# Shaping a minibinder for a Parabacteroides RelE/ParE toxin

How can a small protein cover a greasy patch while accommodating the polar groups around it? This site, on a type II toxin-antitoxin system RelE/ParE family toxin from Parabacteroides, presents tryptophan, methionine, leucine and isoleucine beside charged side chains and exposed loop backbone. The starting binder meets it with three helices in 69 residues.

Target sequence: MKEKDIVLLRRIVHTEEYDRFYSLLTPGAQKKIDWSLMLIESIQILSAKIVKKLVNTSFYELRVSQDNEYRIILFAIDKTNLLEAEKVLLLNGFVKKSTKDYKREIKKAEKLLNDYIDGNNK

Starting binder: EDELERIRRAVRERFRRRLSSSAADKSDLKDWLDFLKDALKDSKNPQDYEILKALIEFFKDFAKDEKRK

The two are predicted to dock like this:
């Protein structure tokens, strides 16, 4: 009865922007992202090595190191925090090359989130 | 047991296409297993502990299958 709940704590929803980013990655990067997403779906407490809260935002970043430093911006849809979340939205991904990239990508994530909310309100 | 086998099967089915696409890098699997073991040691939730054990066993089995072939 509760075995389904043990397998998946969180459901992951993709945006088209995330899917496009993911499709351009090397197979190695794709695998590490998939493994990290498996943890996000499966365990309650996520290491800061994998996921960190972005200070002064409502977002989290998934951190993956492979051939580049990849970042994927996440939003907890159903709760105010990722720890308690059961539904997580993947917004945009990028290769971290400069700290200025964060400000632009966070603004993009805000737009993507607003678009998602508007689409689901219909 | 049944819960671990369900988790192992669900993980395998979800990632089968991506994990079985030609080559898993052995060093990536080792690094990932080491990370999972660290997460297991830091586990403060009995449910997380069981799930992490199942994931470790899954990746060990996956690594053996890659090595065997």
């Amino acid at each position: 009865m509760k075995e389904k709940d043990i397998v998946l704590l969180r459901r992951i929803v993709h945006t088209e922007e995330y899917d496009r980013f993911y499709s351009l990655l090397t197979p190695g990067a794709q695998k590490k992202i998939d493994w990290s997403l498996m943890l996000i779906e499966s365990i309650q407490i996520l290491s800061a090595k994998i996921v960190k809260k972005l200070v002064n935002t409502s977002f989290y970043e998934l951190r993956v190191s492979q051939d580049n430093e990849y970042r994927i911006i996440l939003f907890a849809i159903d709760k105010t925090n990722l720890l308690e979340a059961e539904k997580v939205l993947l917004l945009n991904g990028f290769v971290k090359k400069s700290t200025k990239d964060y400000k632009r990508e966070i603004k993009k994530a805000e737009k993507l989130l607003n678009d998602y909310i508007d689409g689901n309100n219909k | 047991e049944d819960e671990l086998e369900r988790i192992r099967r669900a993980v395998r089915e979800r990632f089968r296409r991506r994990l079985s696409s030609s080559a898993a890098d052995k060093s990536d699997l080792k690094d990932w297993l080491d990370f999972l073991k660290d997460a297991l040691k830091d586990s403060k939730n009995p449910q997380d502990y069981e799930i992490l054990k199942a994931l470790i066993e899954f990746f060990k089995d996956f690594a053996k299958d890659e090595k065997r072939k």

The structures and binding effects described here, however plausible, are computed predictions and have not been measured. Each round makes a mutation in the current lead, the best design so far, and is judged against it.

## Round 1: I51V

Binder Ile51, in helix 3, rests against target Ser42 and Ile43. What happens when it is shortened to valine?

Result: Predicted binding is about the same, and the mutation is not kept. Val51 holds on to target Ile43 but loses Ser42. Elsewhere, binder Asp38 gains a salt bridge to target Lys49, while binder Leu29 and Phe35 leave target Trp35 and Lys49, respectively. These changes may offset one another.

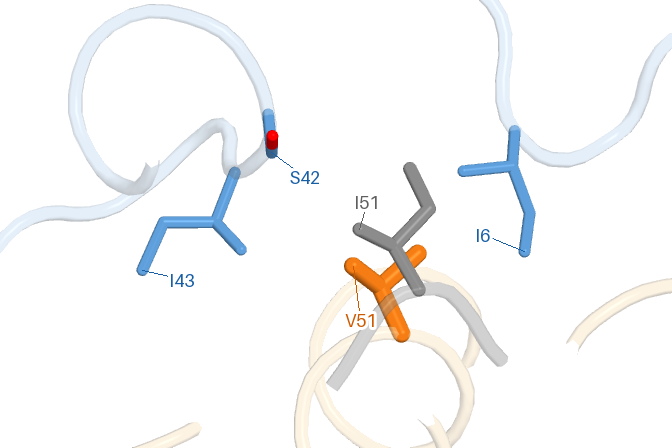
I51V beside target Ile6, Ser42 and Ile43, with the old side chain gray, the new one orange and target residues blue. Each close-up shows one of several predicted models, with close polar atoms joined by dashes; a bond that most other predictions lack is treated as absent in the text.

## Round 2: D2T

Binder Asp2 lies in the N-terminal loop and makes no lasting contact with the target. Does threonine there make a difference?

Result: D2T is predicted to improve binding and joins the current lead. Thr2 has no lasting contact either, so the contacts do not explain the gain.

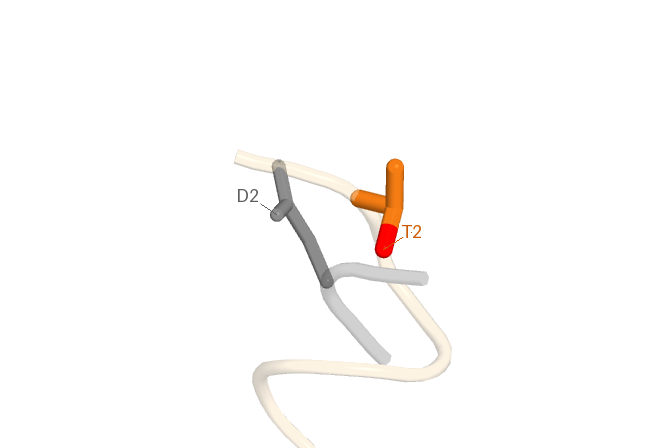
D2T, with the old binder laid onto the new pose and no target residue near enough to draw.

## Round 3: D28A

In the current lead, Asp28 of helix 2 hydrogen-bonds to target Gln66. What follows if alanine replaces it?

Result: Modelled binding hardly changes, and Asp28 stays. Ala28 only grazes target Trp35 and Gln66, which suggests that the hydrogen bond contributes little.

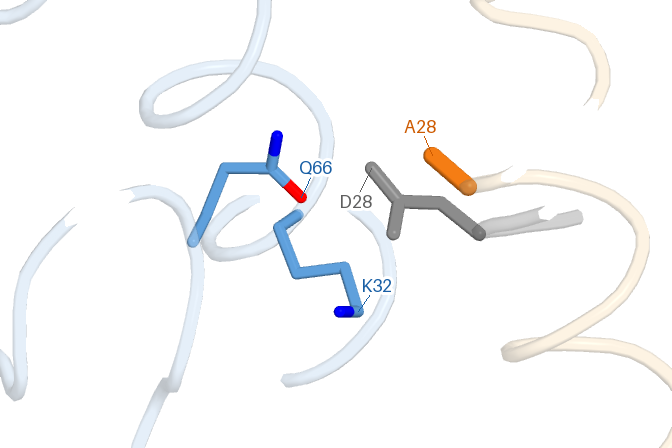
D28A with target Lys32 and Gln66.

## Round 4: L29F

Binder Leu29, in helix 2, lies against target Trp35. How does phenylalanine fare in its place?

Result: The prediction is essentially unchanged, so the mutation is set aside. Phe29 still meets target Trp35. Binder helix 1 gains contacts with target Ile6 and Val7, while binder Phe35 loses target Ser47. The ring appears to fit without offering a net advantage.

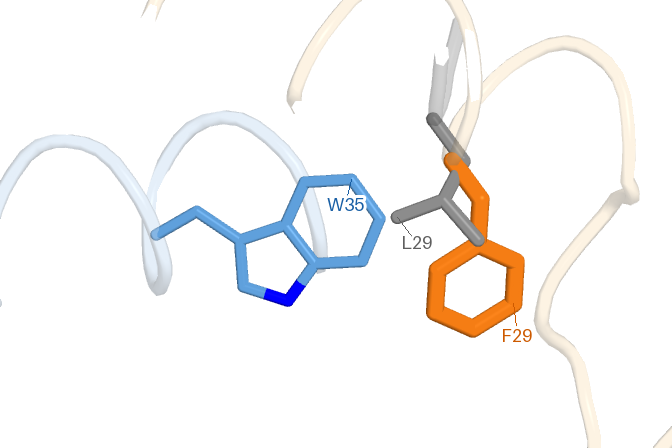
L29F next to target Trp35.

## Round 5: L29W

What if binder Leu29, still against target Trp35, becomes the larger tryptophan?

Result: This mutation is predicted to impair binding and is dropped. Trp29 keeps the contact, but binder Asp28 loses its hydrogen bond to target Gln66, and binder Phe35 leaves target Ser47. Each loss is tolerated in an earlier round, so an awkward fit of the bulky indole may matter more.

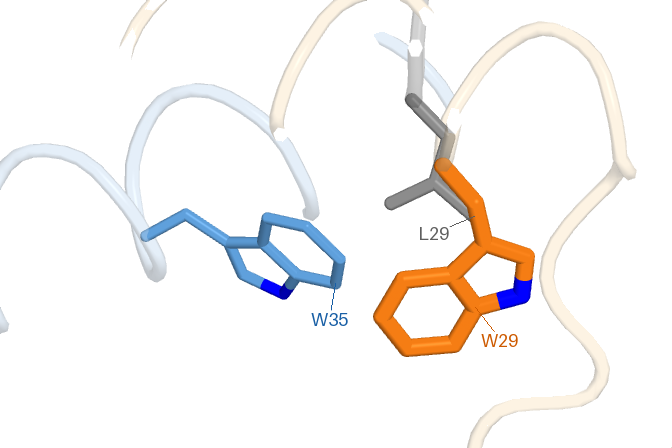
L29W next to target Trp35.

## Round 6: F59W

Binder Phe59, in helix 3, touches target Trp35 and Met38. What does tryptophan do here?

Result: F59W is predicted to impair binding, so Phe59 remains. Trp59 reaches target Trp35 but not Met38, and the binder shifts. Binder Leu29, Phe35 and Ile51 lose target Trp35, Ser47 and Ser42, respectively. The larger ring probably cannot fit without unsettling the surrounding interface.

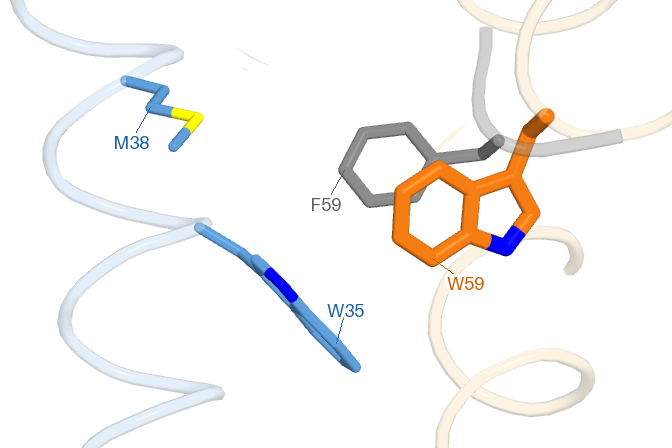
F59W with target Trp35 and Met38.

## Round 7: L29M

Binder Leu29 meets target Trp35 with a branched side chain. How does unbranched methionine compare?

Result: Methionine is predicted to impair binding and is not adopted. Met29 makes no persistent target contact. Taken together, the variants suggest that this position suits leucine or phenylalanine, with methionine too flexible and tryptophan too large.

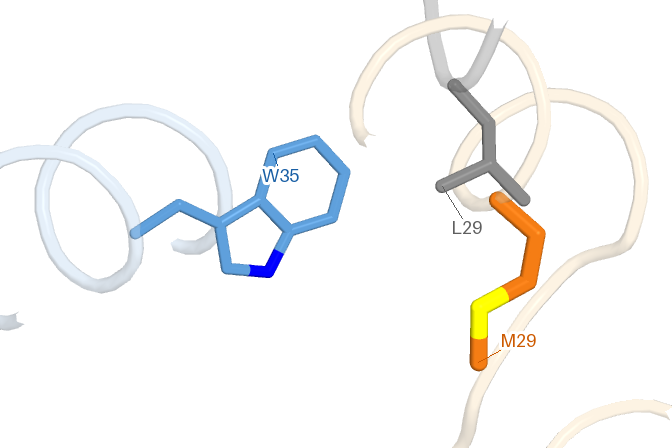
L29M near target Trp35.

## Round 8: S22R

Binder Ser22, in the loop after helix 1, makes a backbone hydrogen bond to target Lys31. What comes of placing arginine here?

Result: Predicted binding stays level, and the current lead stands. Arg22 lies along target Lys31, hydrogen-bonds to target Tyr22 and Gln30, and forms a salt bridge with target Asp34. The cost of immobilizing and desolvating a long, charged side chain may cancel these gains.

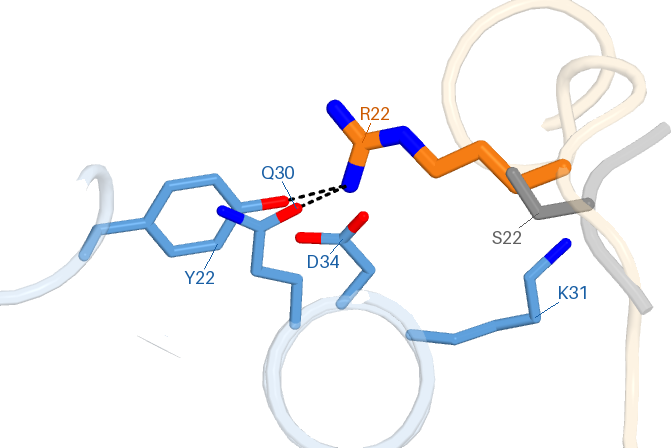
S22R among target Tyr22, Gln30, Lys31 and Asp34.

## Round 9: S22M

And if binder Ser22, with its backbone bond to target Lys31, becomes methionine?

Result: Little change in binding is predicted, and serine is retained. Met22 leans on target Lys31 without the hydrogen bond. This loop position seems to tolerate quite different side chains.

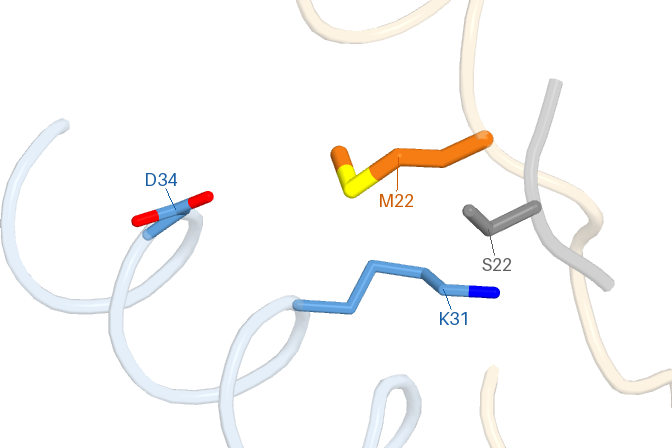
S22M with target Lys31 and Asp34.

## Round 10: D28R

Binder Asp28 hydrogen-bonds to target Gln66. What is the effect of reversing its charge with arginine?

Result: The reversal is predicted to impair binding and is discarded. Arg28 also bonds to Gln66 and touches target Gly28 and Trp35, but binder Arg14 loses its salt bridge to target Glu41. Since alanine is tolerated here, the harm likely comes from introducing arginine, perhaps through that lost bridge.

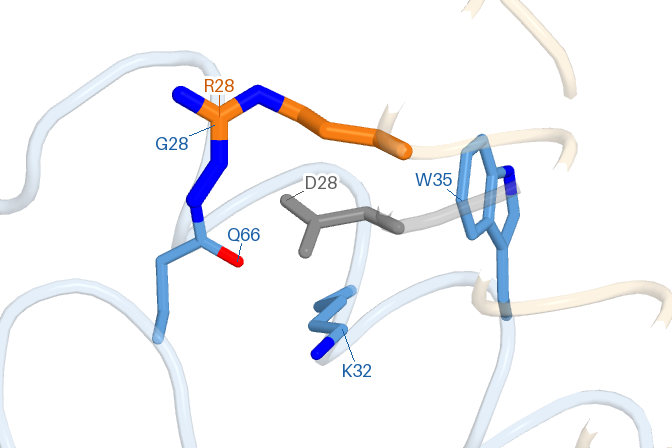
D28R with target Gly28, Lys32, Trp35 and Gln66.

## Round 11: F35Y

Binder Phe35, in helix 2, sits against target Leu39, Ser47 and Ile50. Does the extra hydroxyl of tyrosine matter?

Result: F35Y is predicted to impair binding, and phenylalanine stays. Tyr35 keeps those neighbours and adds target Lys49, so the contacts alone give no explanation. One possibility is that the hydroxyl is partly buried without a hydrogen-bond partner.

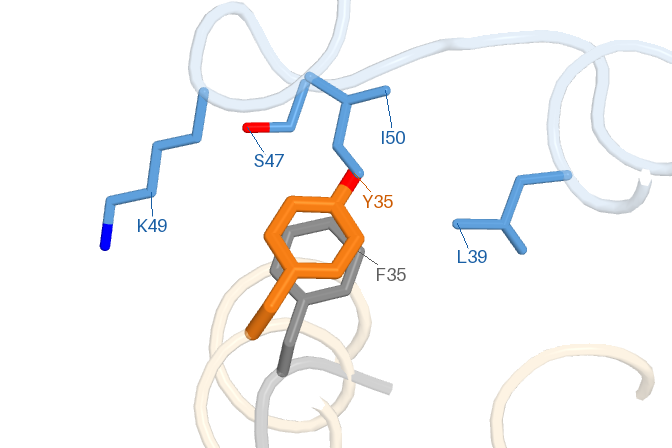
F35Y with target Leu39, Ser47, Lys49 and Ile50.

## Round 12: A23S

Binder Ala23, a loop residue, only brushes target Lys31. What does serine change?

Result: Computed binding is much as before, and the mutation is left out. Ser23 touches Lys31 just as lightly, so its hydroxyl apparently finds little to do.

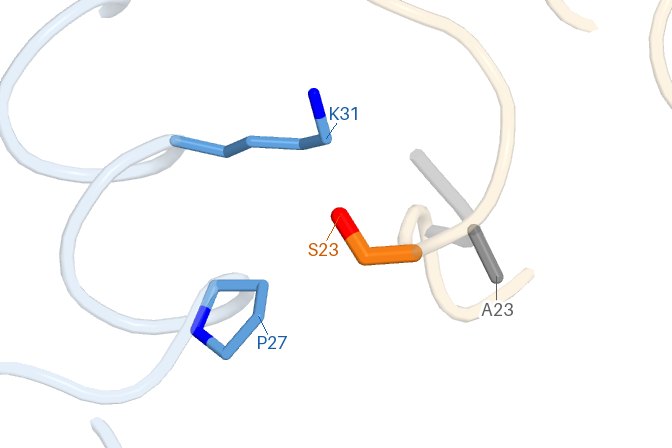
A23S near target Pro27 and Lys31.

## Round 13: L52Y

Binder Leu52, in helix 3, contacts target Ile43. How does the design respond to tyrosine?

Result: L52Y is predicted to improve binding and is carried forward with D2T. Tyr52 still contacts target Ile43. Binder Ala10 gains target Val7, binder Trp32 gains target Lys32, and binder Ser22 gains a hydrogen bond to target Lys31, while binder Phe35 loses target Leu39 and Ser47. The benefit may come from this resettling across the interface.

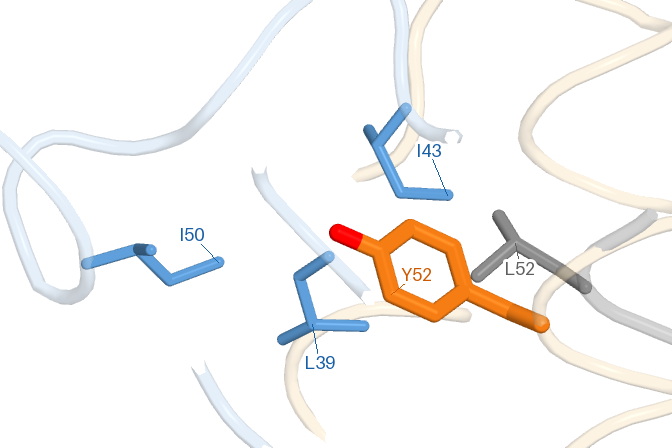
L52Y with target Leu39, Ile43 and Ile50.

## Round 14: A10K

Binder Ala10, in helix 1, now nestles against target Ile6 and Val7. What happens with lysine there?

Result: The mutation is predicted to be roughly neutral and is not retained. Lys10 touches only target Val7. Binder Gln47 picks up target Ile6, perhaps compensating, while binder Ser22 loses its hydrogen bond to target Lys31.

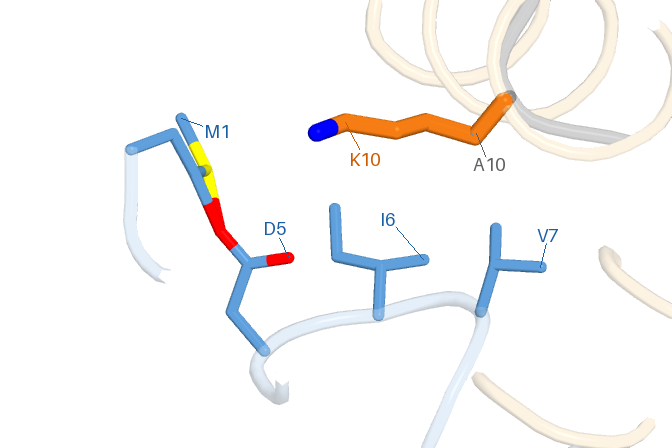
A10K with target Met1, Asp5, Ile6 and Val7.

## Round 15: D48Y

Binder Asp48, in helix 3, touches target Ile43 and Gln44 and hydrogen-bonds to the backbone of target Gln44 and Ile45. What if it becomes tyrosine?

Result: D48Y is predicted to impair binding severely and is rejected. The binder can no longer be placed reliably, so no new contacts can be described. The compact carboxylate probably anchors it by accepting hydrogen bonds from the target's backbone, an arrangement that tyrosine is unlikely to reproduce.

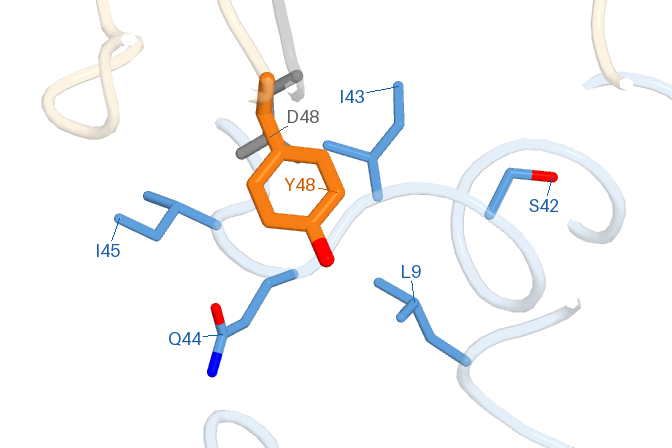
D48Y with target Leu9, Ser42, Ile43, Gln44 and Ile45.

## Round 16: R18K

Binder Arg18, in helix 1, lies across target Met38 and forms a salt bridge with target Glu41. How does lysine compare?

Result: Predicted binding holds steady, and the current lead keeps arginine. Lys18 preserves both interactions, suggesting that either long, positive side chain can serve.

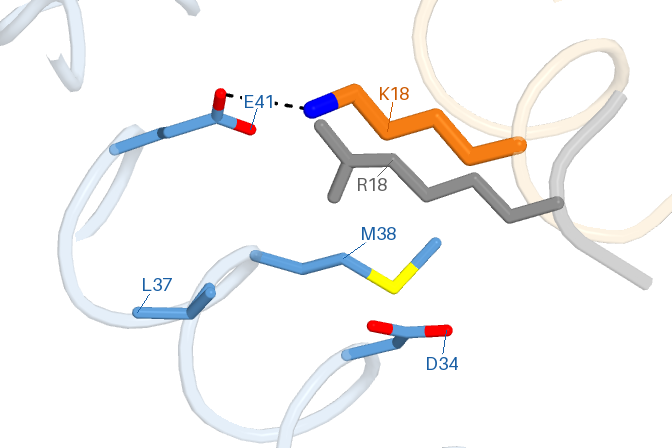
R18K with target Asp34, Leu37, Met38 and Glu41.

## Round 17: R18G

What happens when glycine replaces binder Arg18, removing the side chain that meets target Met38 and Glu41?

Result: The removal is predicted to impair binding and goes no further. Gly18 has no stable target contact, binder Arg14 loses target Leu8, and binder Trp32 loses target Lys32. Alongside the lysine result, this points to a need for reach and positive charge, although glycine may also destabilize the helix.

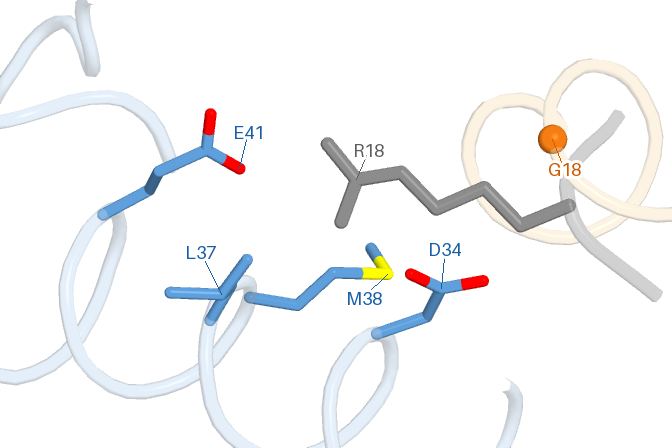
R18G with target Asp34, Leu37, Met38 and Glu41.

## Round 18: E50M

Binder Glu50, in helix 3, has no sustained contact with the target. Does exchanging it for methionine have any effect?

Result: E50M is predicted to improve binding greatly and enters the current lead. Met50 also lacks a sustained contact. Elsewhere, binder Arg9 gains a salt bridge to target Glu3 and binder Ala10 meets target Lys4, though binder Glu1 comes near the like-charged Glu3. The effect seems indirect, perhaps through altered charge or helix packing, and the contacts do not clearly account for its size.

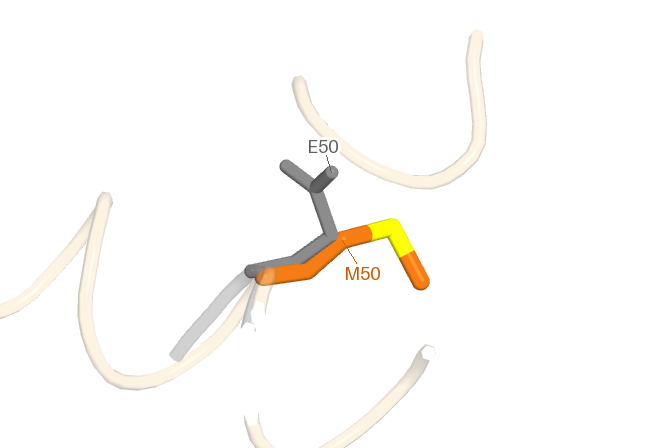
E50M, with no target residue close enough to draw.

## The final design: D2T+E50M+L52Y

The best design overall carries D2T+E50M+L52Y. It is predicted to bind far better than the starting binder, and its interface is modelled with confidence.

Final binder: ETELERIRRAVRERFRRRLSSSAADKSDLKDWLDFLKDALKDSKNPQDYMIYKALIEFFKDFAKDEKRK

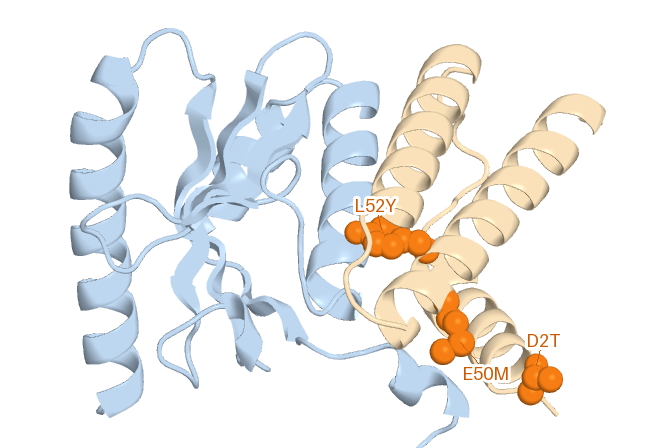
The whole final complex, with the target pale blue, the binder pale orange and the side chains of D2T+E50M+L52Y as orange spheres.

## What does this target want from a binder?

The predictions favor closely fitted hydrophobic cover for target Trp35, Met38, Leu39 and Ile43. Binder Phe15, Leu19, Leu29, Trp32, Leu36, Ile51, Tyr52, Phe58 and Phe59 supply much of it, though several of these are untested by mutation. Among the side chains tried, the binder does best with leucine or phenylalanine at 29, isoleucine or valine at 51, tyrosine at 52 and phenylalanine at 59. Phenylalanine is also preferred at binder position 35, beside target Ile50.

Around that core, the predictions favor binder Asp48 against the backbone of target Gln44 and Ile45, and arginine or lysine at binder position 18, joining Arg14 opposite target Glu41. They also favor binder Thr2 and Met50. Both replace acidic residues without steadily touching the target, so positions outside the interface deserve attention too.

The binder substitutions to avoid, on these predictions, are tyrosine at 48 above all, then tryptophan at 29 or 59, methionine at 29, tyrosine at 35, arginine at 28 and glycine at 18. Extra contacts alone, as binder positions 22, 28 and 35 show, do not ensure better predicted binding.